# Reading an antibody interface on CcmA, mutant by mutant

The target, cell shape determination protein CcmA from Gammaproteobacteria: MSIEHGKIEGDIEITSEFKMHGMFTGNVTVKQGGHLILHGMAAKSLTVEPGAVVEVPGMVTGNVVNNGGTLHIAGTVSGQVIENSGETNISENAALG

The starting antibody Fv: VH: QVQLVQSGAEVKKPGASVKLSCKASGYTFTDYLMHWVRQAPGQSLEWLGWIYPDNGATQYSQKFQDRVTITRDTSARTSYMELSSLRSGDTAVYFCARVLTDAAHGAFGYWGKGTLVTVSS VL: DIQMTQSPDSLAVSLGERATINCKSSQSLYDPDLDESFLAWYQQKPGQPPKVLIYWGSNRASGVPDRFSASGSGTDFTLTISSLQAADVAVYYCHQYLSYPWTFGQGTKVEIK

The predicted pose of the binder on its target:
Amino acid sequence: MSIEHGKIEGDIEITSEFKMHGMFTGNVTVKQGGHLILHGMAAKSLTVEPGAVVEVPGMVTGNVVNNGGTLHIAGTVSGQVIENSGETNISENAALG
Amino acid sequence: QVQLVQSGAEVKKPGASVKLSCKASGYTFTDYLMHWVRQAPGQSLEWLGWIYPDNGATQYSQKFQDRVTITRDTSARTSYMELSSLRSGDTAVYFCARVLTDAAHGAFGYWGKGTLVTVSS
Amino acid sequence: DIQMTQSPDSLAVSLGERATINCKSSQSLYDPDLDESFLAWYQQKPGQPPKVLIYWGSNRASGVPDRFSASGSGTDFTLTISSLQAADVAVYYCHQYLSYPWTFGQGTKVEIK
Repeated sequence: MSIEHGKIEGDIEITSEFKMHGMFTGNVTVKQGGHLILHGMAAKSLTVEPGAVVEVPGMVTGNVVNNGGTLHIAGTVSGQVIENSGETNISENAALG
Repeated sequence: QVQLVQSGAEVKKPGASVKLSCKASGYTFTDYLMHWVRQAPGQSLEWLGWIYPDNGATQYSQKFQDRVTITRDTSARTSYMELSSLRSGDTAVYFCARVLTDAAHGAFGYWGKGTLVTVSS
Repeated sequence: DIQMTQSPDSLAVSLGERATINCKSSQSLYDPDLDESFLAWYQQKPGQPPKVLIYWGSNRASGVPDRFSASGSGTDFTLTISSLQAADVAVYYCHQYLSYPWTFGQGTKVEIK
């Protein structure tokens, strides 16, 4: 389990358990084996691949793209939520752009 | 050192609009959300929304989303909050605030001094 | 929306005595993986902006005296001033930052008895 309170610069791929309270400045891709809990922010886009699990109680300012994983959005997405495949759950209180 | 310098007090009539400013210094303006929070006299704090200055993305409290607009000028390192269709219940001190750490979620560690907006009928 | 309810609304405490302020959230603010709560406490004096005292449930902000401490159990949170000083006369607010809209308690005014 990785836990981050600060800023991570650049694009990143997540392949394990990761809890983010800070900010990703680049695009984030969560791959098979990845479990991202984003309390903080992704400043660009977030992509969910098959076998990934992603929870967004925080914020994504770009697009969120589900390509086959499990995605739960409880917070904010300023861009589009693109549901290509997989399971996407959007809470009633979520704010979508 | 982080500083948030807010514009001066405003007196408005019901139905008017007000646009407040918050100039930031002491940090990279585009890296952090700027939040706006208000406090009516003798009342608690009420979150209005945020802007991400890098790309201008915003989120507003659902209560205010029809009347609030938050903007920024990155070259001036300044955020603006405009509230329209003012009513007497909008009389409050309006604060800009930034979170304490590099996190996007967190407690507000840096606050402007606040701008009093008085809406008199 | 997560509702934050403080008690009492006001509190009079003798100098040097303990002040206890409670805050209750309508939903758990606790993250078991972090072992932290999405909760802050602020002090506000007349004519001033709020000042952060506690963040992540129990962490004292830089420059905040040891007499301030905080604890909580997911929905029930306590701010304690172990020995009240004159400088501690203020209104205190709890704040949740788990989900938008971020919300505050109604405030607790602390006065010298």

Binder residues carry H: for the heavy chain or L: for the light chain, and target residues have no prefix. Numbering runs sequentially along each chain rather than following an antibody scheme.

The site is mostly loops. Met23, Met41 and Met59 offer nonpolar surface, glycines such as Gly22, Gly40 and Gly58 leave backbone accessible, and lysines, histidines and threonines supply polar partners. Initially, the heavy chain covers the methionines and pairs H:Asp31 with Lys7, while CDR-L1 meets Lys19, His21 and His39.

All structures and outcomes here are computed rather than measured, so real binding may differ. Each mutant is built on and compared with the best design so far, called the reference.

## CDR-H2 and its partner loops

H:Y52R/L:L34N is predicted to weaken affinity for the target. In the reference, H:Tyr52 rests on Met23, Met41 and Ala43, and L:Leu34 on Ile3 and His21. The mutant cannot be placed reliably. Making these packing residues charged or more polar plausibly costs nonpolar contact, though their effects cannot be separated.

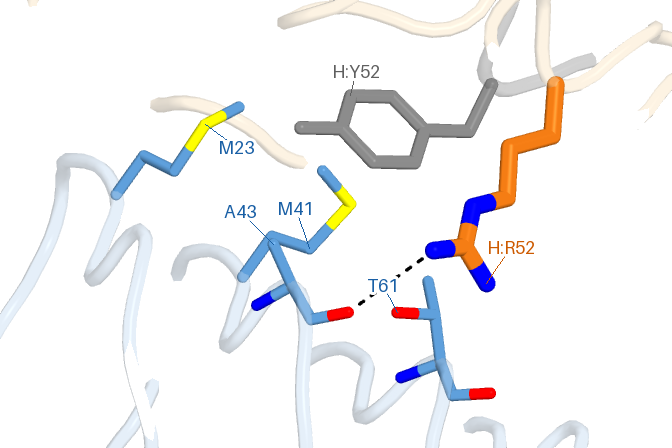
H:Y52R beside Met23, Met41, Ala43 and Thr61, with the old side chain gray, the new one orange and target residues blue. The close-ups each come from a single predicted structure, whose polar contacts are dashed; the text goes by what most predictions agree on, which may be fewer bonds.

Following H:Y52F/H:A103V/H:H105F/L:D31E, the binder is expected to bind more strongly. H:Phe52 keeps the tyrosine's partners and adds Thr61, while H:Val103 settles against Gly22, Gly40 and Met41, where alanine only grazed the target. H:Phe105 trades a hydrogen bond to the His39 backbone for packing against Gly58, Met59 and Thr76.

The binder shifts, losing the Lys19 salt bridges from L:31 and L:Asp33 and the H:Gln59 hydrogen bond to Thr76. Added hydrophobic burial may outweigh this, but no single mutation can take the credit. The whole set enters the reference.

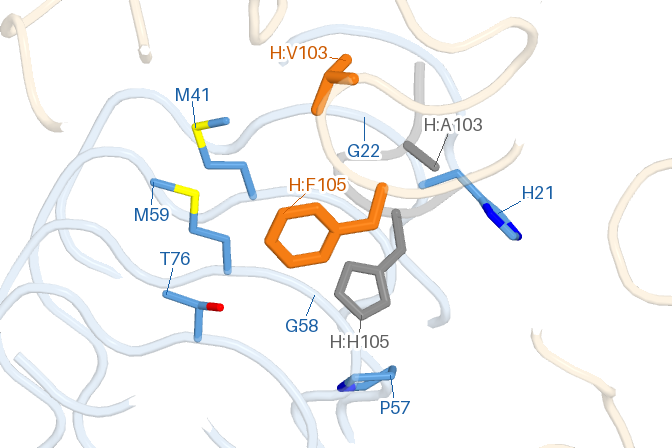
H:H105F and H:A103V near Gly22, Met41, Gly58, Met59 and Thr76, with the old binder overlaid on the new pose.

H:F52Y/L:E36Q is a large predicted loss for binding. It returns a hydroxyl to the ring lying on Met23 and Met41, and neutralizes a glutamate that hydrogen-bonds to His39. No dependable complex emerges, so either change could be responsible.

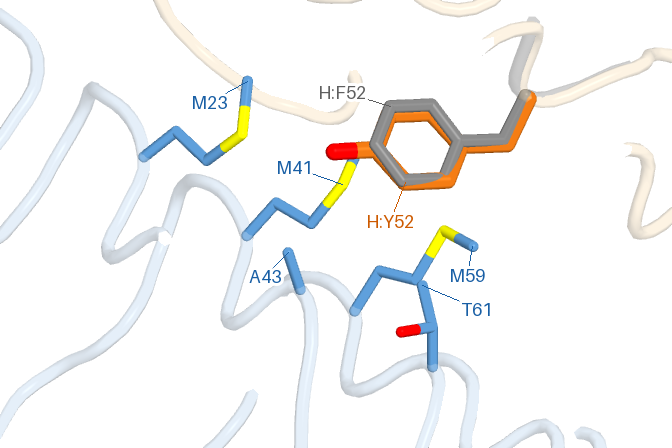
H:F52Y overlaid on the reference pose, among Met23, Met41, Ala43, Met59 and Thr61.

## The edge near Asn93 and Ser78

For the L:S99N mutant, modelled binding deteriorates. L:Ser99 hydrogen-bonds to Asn93, whereas the longer asparagine finds no stable partner. The binder moves and L:Glu31 and L:Asp33 gain salt bridges to Lys19, apparently without making up the difference.

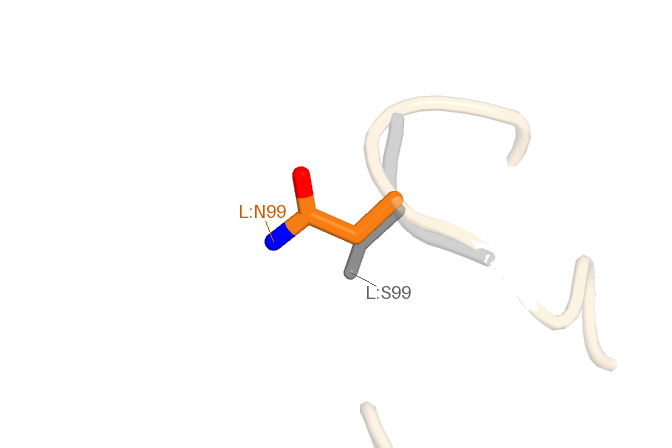
L:S99N with the old binder overlaid on the new pose and no target residue near enough to show.

Think of H:A57V as a predicted upgrade to binding. The alanine has no lasting contact and valine only brushes Ser78, so the benefit is probably indirect. In the adjusted pose, H:Asp102 packs against His5 with a backbone hydrogen bond, and H:Ala104 bonds backbone to backbone with His21. H:Val57 is carried forward.

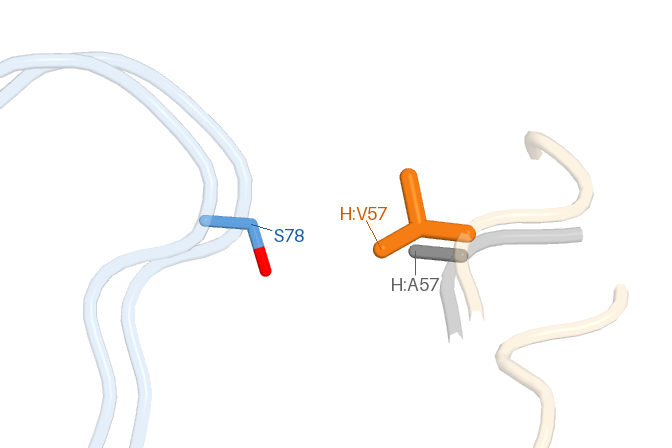
H:A57V next to Ser78.

## CDR-L1 and CDR-H3 around His21 and His39

L:F38Y weakens computed affinity. L:Phe38 leans on Pro57, but tyrosine holds no consistent contact there. The heavy chain also loses packing on Lys7 and Met23 and its hydrogen bond to His5, suggesting that, in this background, the added hydroxyl disturbs how the Fv sits.

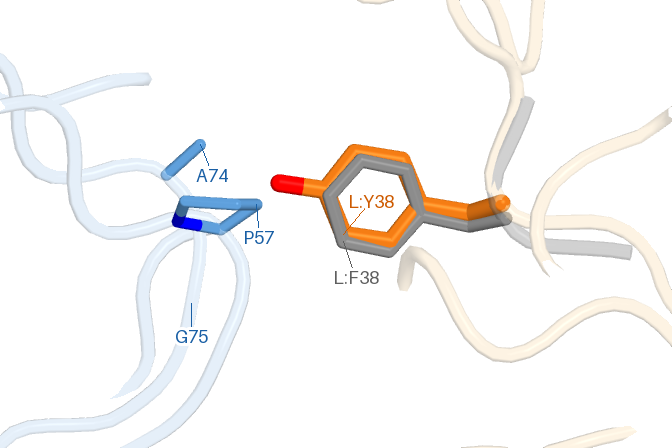
L:F38Y near Pro57, Ala74 and Gly75.

Following H:A104S, the binder is predicted to bind much more weakly. H:Ala104 lies against Gly22 and Gly40 while its backbone pairs with His21, and the serine mutant has no trustworthy pose. A hydroxyl may be costly to bury in that arrangement, although the contacts cannot establish why the effect is so large.

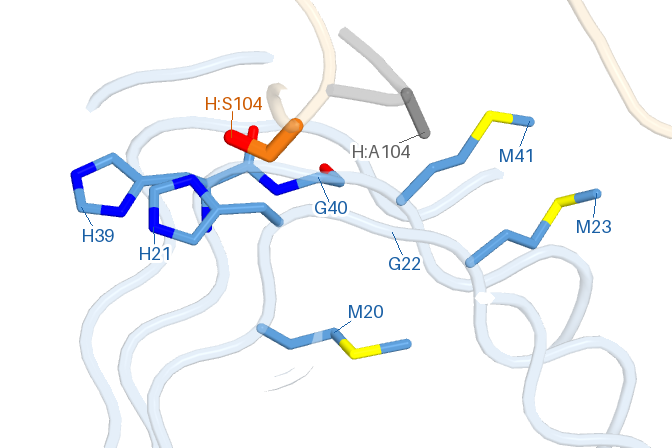
H:A104S overlaid on the reference pose, by His21, Gly22, His39, Gly40 and Met41.

L:E36N/L:F38W is a major loss for modelled binding. In the reference, L:Glu36 forms a salt bridge with Lys19 and a hydrogen bond with His39; the shorter, neutral asparagine keeps neither. Tryptophan leaves Pro57 and merely skims His21, and the shifted binder loses H:Leu33 packing on Met59. Lost charge and added bulk are both plausible causes.

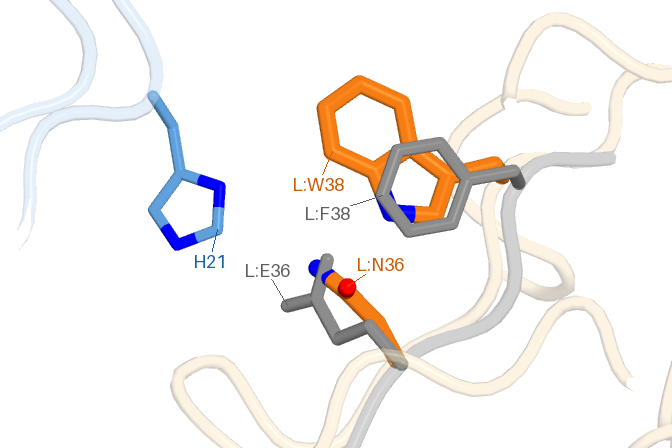
L:F38W and L:E36N with His21, the old binder overlaid on the new pose.

For L:E36L, predicted binding deteriorates sharply. Leucine can reproduce neither the Lys19 salt bridge nor the His39 hydrogen bond, and no convincing pose remains. Because this mutation stands alone, it is the clearest evidence that the position prefers a carboxylate to a hydrocarbon.

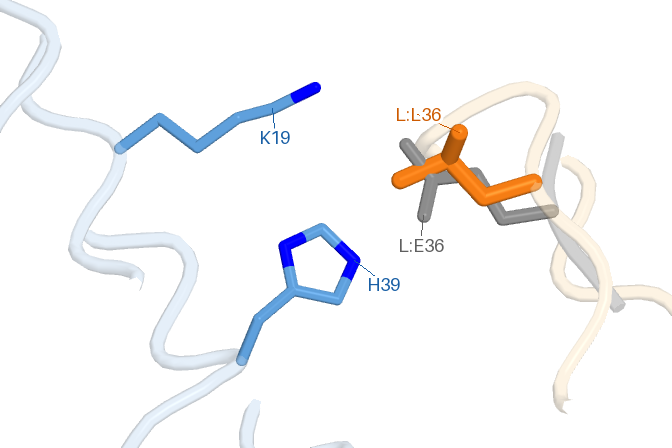
L:E36L overlaid on the reference pose, beside Lys19 and His39.

Think of H:V57Y/H:D102L/H:A104Q/L:Q27T as a severe downgrade to expected binding. H:Val57 and L:Gln27 make only glancing contact in the reference, while H:Asp102 and H:Ala104 engage His5 and His21. Glutamine might crowd the glycines under H:104, but with so many changes and an uncertain pose, that remains a guess.

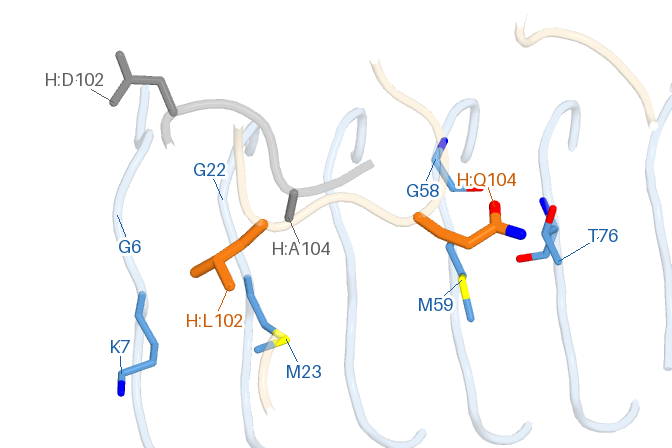
H:D102L and H:A104Q overlaid on the reference pose, near Gly6, Lys7, Gly22, Met23, Gly58 and Met59.

## CDR-H3 over the glycine loops

H:A104S/H:F105H lowers predicted affinity. Here serine does find partners, hydrogen-bonding to the backbone of His39 and Gly40 and touching Met41. However, histidine retains only Gly58 from the phenylalanine's footprint on Gly40, Gly58 and Met59, and H:Asp102 lets go of His5. New hydrogen bonds need not add up to a better interface.

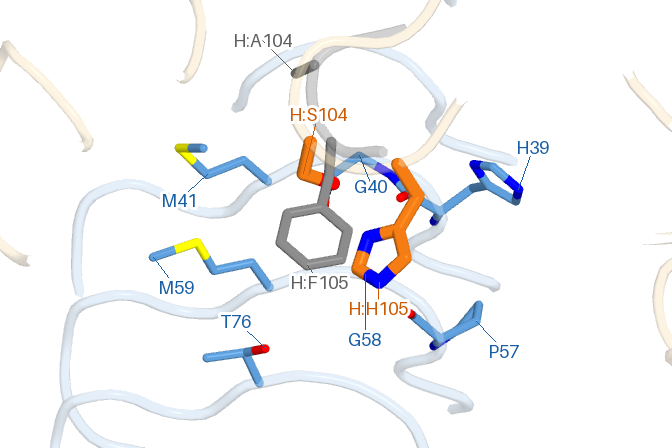
H:A104S and H:F105H with His39, Gly40, Met41, Gly58 and Met59.

Following H:V103T/H:F105H, the modelled binder holds the target far more weakly. Both side chains become more polar, and neither makes more than passing contact in the shifted pose. H:Asp31 packing on Lys7 and H:Leu33 packing on Met41 also disappear. This fits a need for nonpolar surface on the loop, without isolating either position.

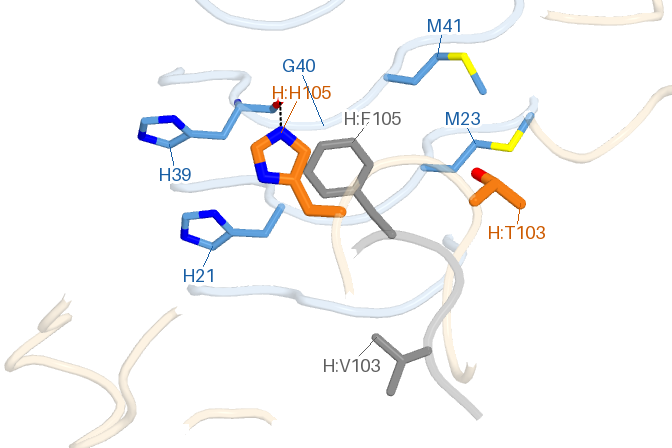
H:F105H and H:V103T near His21, Met23, His39, Gly40 and Met41, with the old binder overlaid on the new pose.

H:D102L is a computed loss for binding. Leucine reaches Gly6 and Gly22 but gives up His5, while H:Ala104 loses its His21 hydrogen bond and its contact with Gly22. The new packing seems too modest to repay that, even with H:Asn55 now bonding to Thr61.

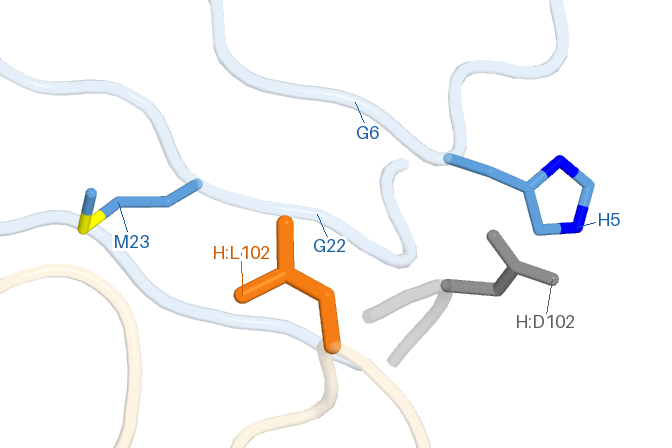
H:D102L beside His5, Gly6, Gly22 and Met23.

For H:F105H alone, binding is expected to deteriorate greatly. Histidine again keeps Gly58 but loses Gly40 and Met59, and the loop's backbone hydrogen bonds to His5 and His21 vanish. The nonpolar ring probably helps seat the whole loop. H:F105H and H:A104S each fare worse alone than together, so their effects do not simply add.

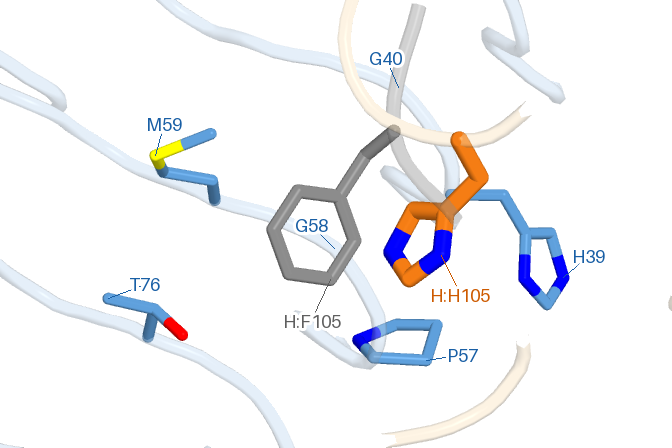
H:F105H among His39, Gly40, Pro57, Gly58, Met59 and Thr76.

## CDR-L3 at Thr76

Think of L:Y100L as a downgrade in predicted binding. Tyrosine hydrogen-bonds to Thr76 and rests against Ala95. Leucine, shorter and without a hydroxyl, hardly reaches Thr76, and H:Phe52 also loses Thr61. Both reach and a polar tip appear useful here.

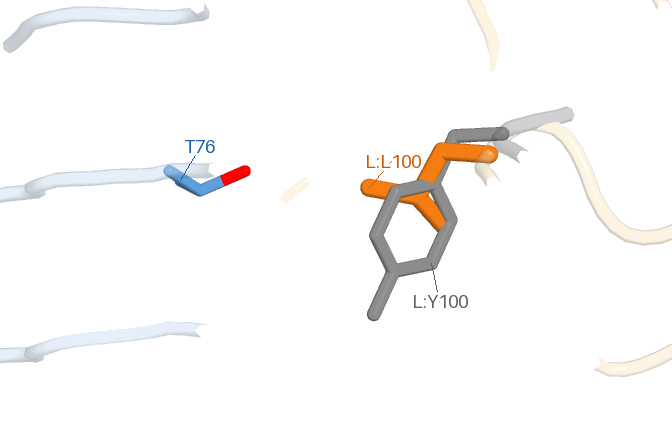
L:Y100L by Thr76, with the old binder overlaid on the new pose.

## The Gly6 and Met23 surface and its surroundings

H:D102Y/L:F38Y greatly improves predicted affinity. H:Tyr102 leaves His5 and spreads across Gly6, Lys7, Gly22 and Met23, while L:Tyr38 only grazes Pro57. As the binder shifts, H:Ala104 exchanges His21 and Gly22 for Met59, H:Phe105 reaches Gly75, and H:Asn55 hydrogen-bonds to Thr61.

Since L:F38Y alone is unfavorable on the same reference, H:D102Y is the likely driver, though the two may cooperate. A broad, flat ring plausibly covers exposed glycine backbone better than leucine can. Both mutations join the reference.

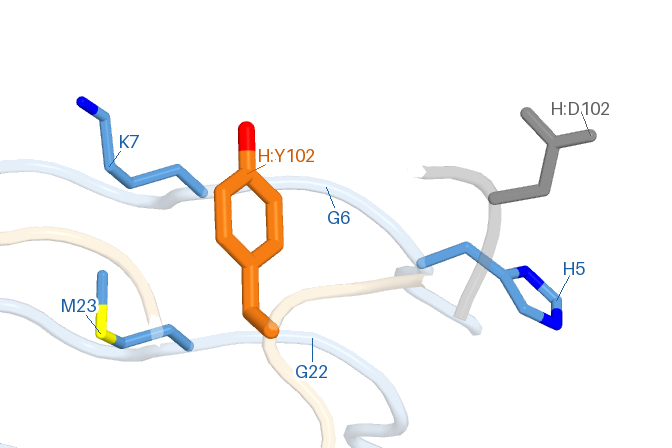
H:D102Y with His5, Gly6, Lys7, Gly22 and Met23, the old binder overlaid on the new pose.

Following H:L33W/H:N55I/H:Y102D/L:Y38H, the binder is computed to bind far more weakly. These mutations remove the H:Tyr102 ring and the amide that bonds to Thr61, add bulk near Met59 and alter the ring beside Pro57. The pose is unresolved, so losing the H:102 ring is a reasonable suspect but not an isolated cause.

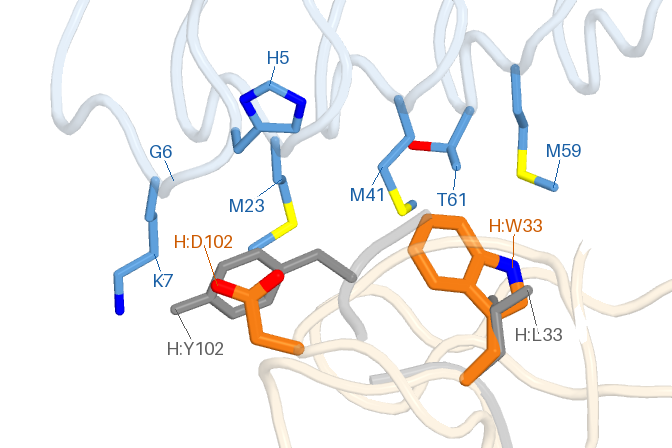
H:Y102D and H:L33W overlaid on the reference pose, near Gly6, Lys7, Met23, Met41 and Met59.

## The whole interface

The best design carries H:Y52F/H:A57V/H:D102Y/H:A103V/H:H105F/L:D31E/L:F38Y. It has a confidently modelled interface and is predicted to bind far better than the start.

Its sequence: VH: QVQLVQSGAEVKKPGASVKLSCKASGYTFTDYLMHWVRQAPGQSLEWLGWIFPDNGVTQYSQKFQDRVTITRDTSARTSYMELSSLRSGDTAVYFCARVLTYVAFGAFGYWGKGTLVTVSS VL: DIQMTQSPDSLAVSLGERATINCKSSQSLYEPDLDESYLAWYQQKPGQPPKVLIYWGSNRASGVPDRFSASGSGTDFTLTISSLQAADVAVYYCHQYLSYPWTFGQGTKVEIK

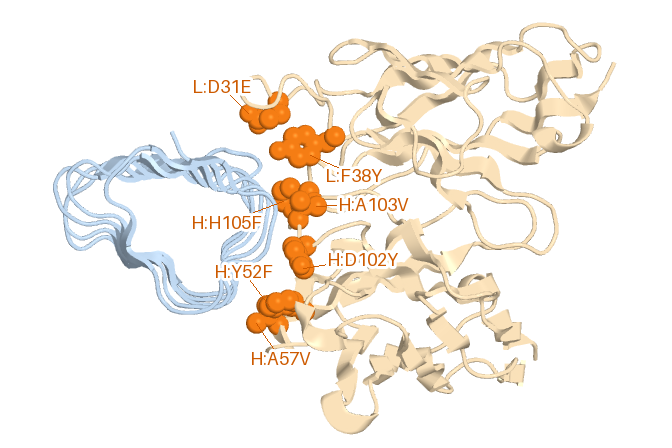
The final complex, with the target pale blue, the binder pale orange and side chains that differ from the start shown as orange spheres.

The predictions favor aromatic coverage of CcmA's methionine and glycine loops: H:Tyr102 over Gly6, Gly22 and Met23, H:Phe52 on Met23 and Met41, H:Trp50 on Met59, and H:Phe105 at Gly75. Among these rings, H:104 does best as a small, nonpolar alanine, finally lying against Gly58 and Met59. Valine at H:57 appears to help through the pose.

Around that core, they favor matched polar groups. H:Asp31 and L:Asp33 pair with Lys7 and Lys19, H:Asn55 and L:Tyr100 hydrogen-bond to Thr61 and Thr76, and CDR-L1 gathers around His39. Glutamate at L:36 is worth keeping, although its direct contacts belong to earlier poses.

The predictions argue against histidine at H:105, serine at H:104, asparagine at L:99, and leucine at H:102, L:36 or L:100. Small mutations often move this binder, so judge each one by what happens across the whole interface.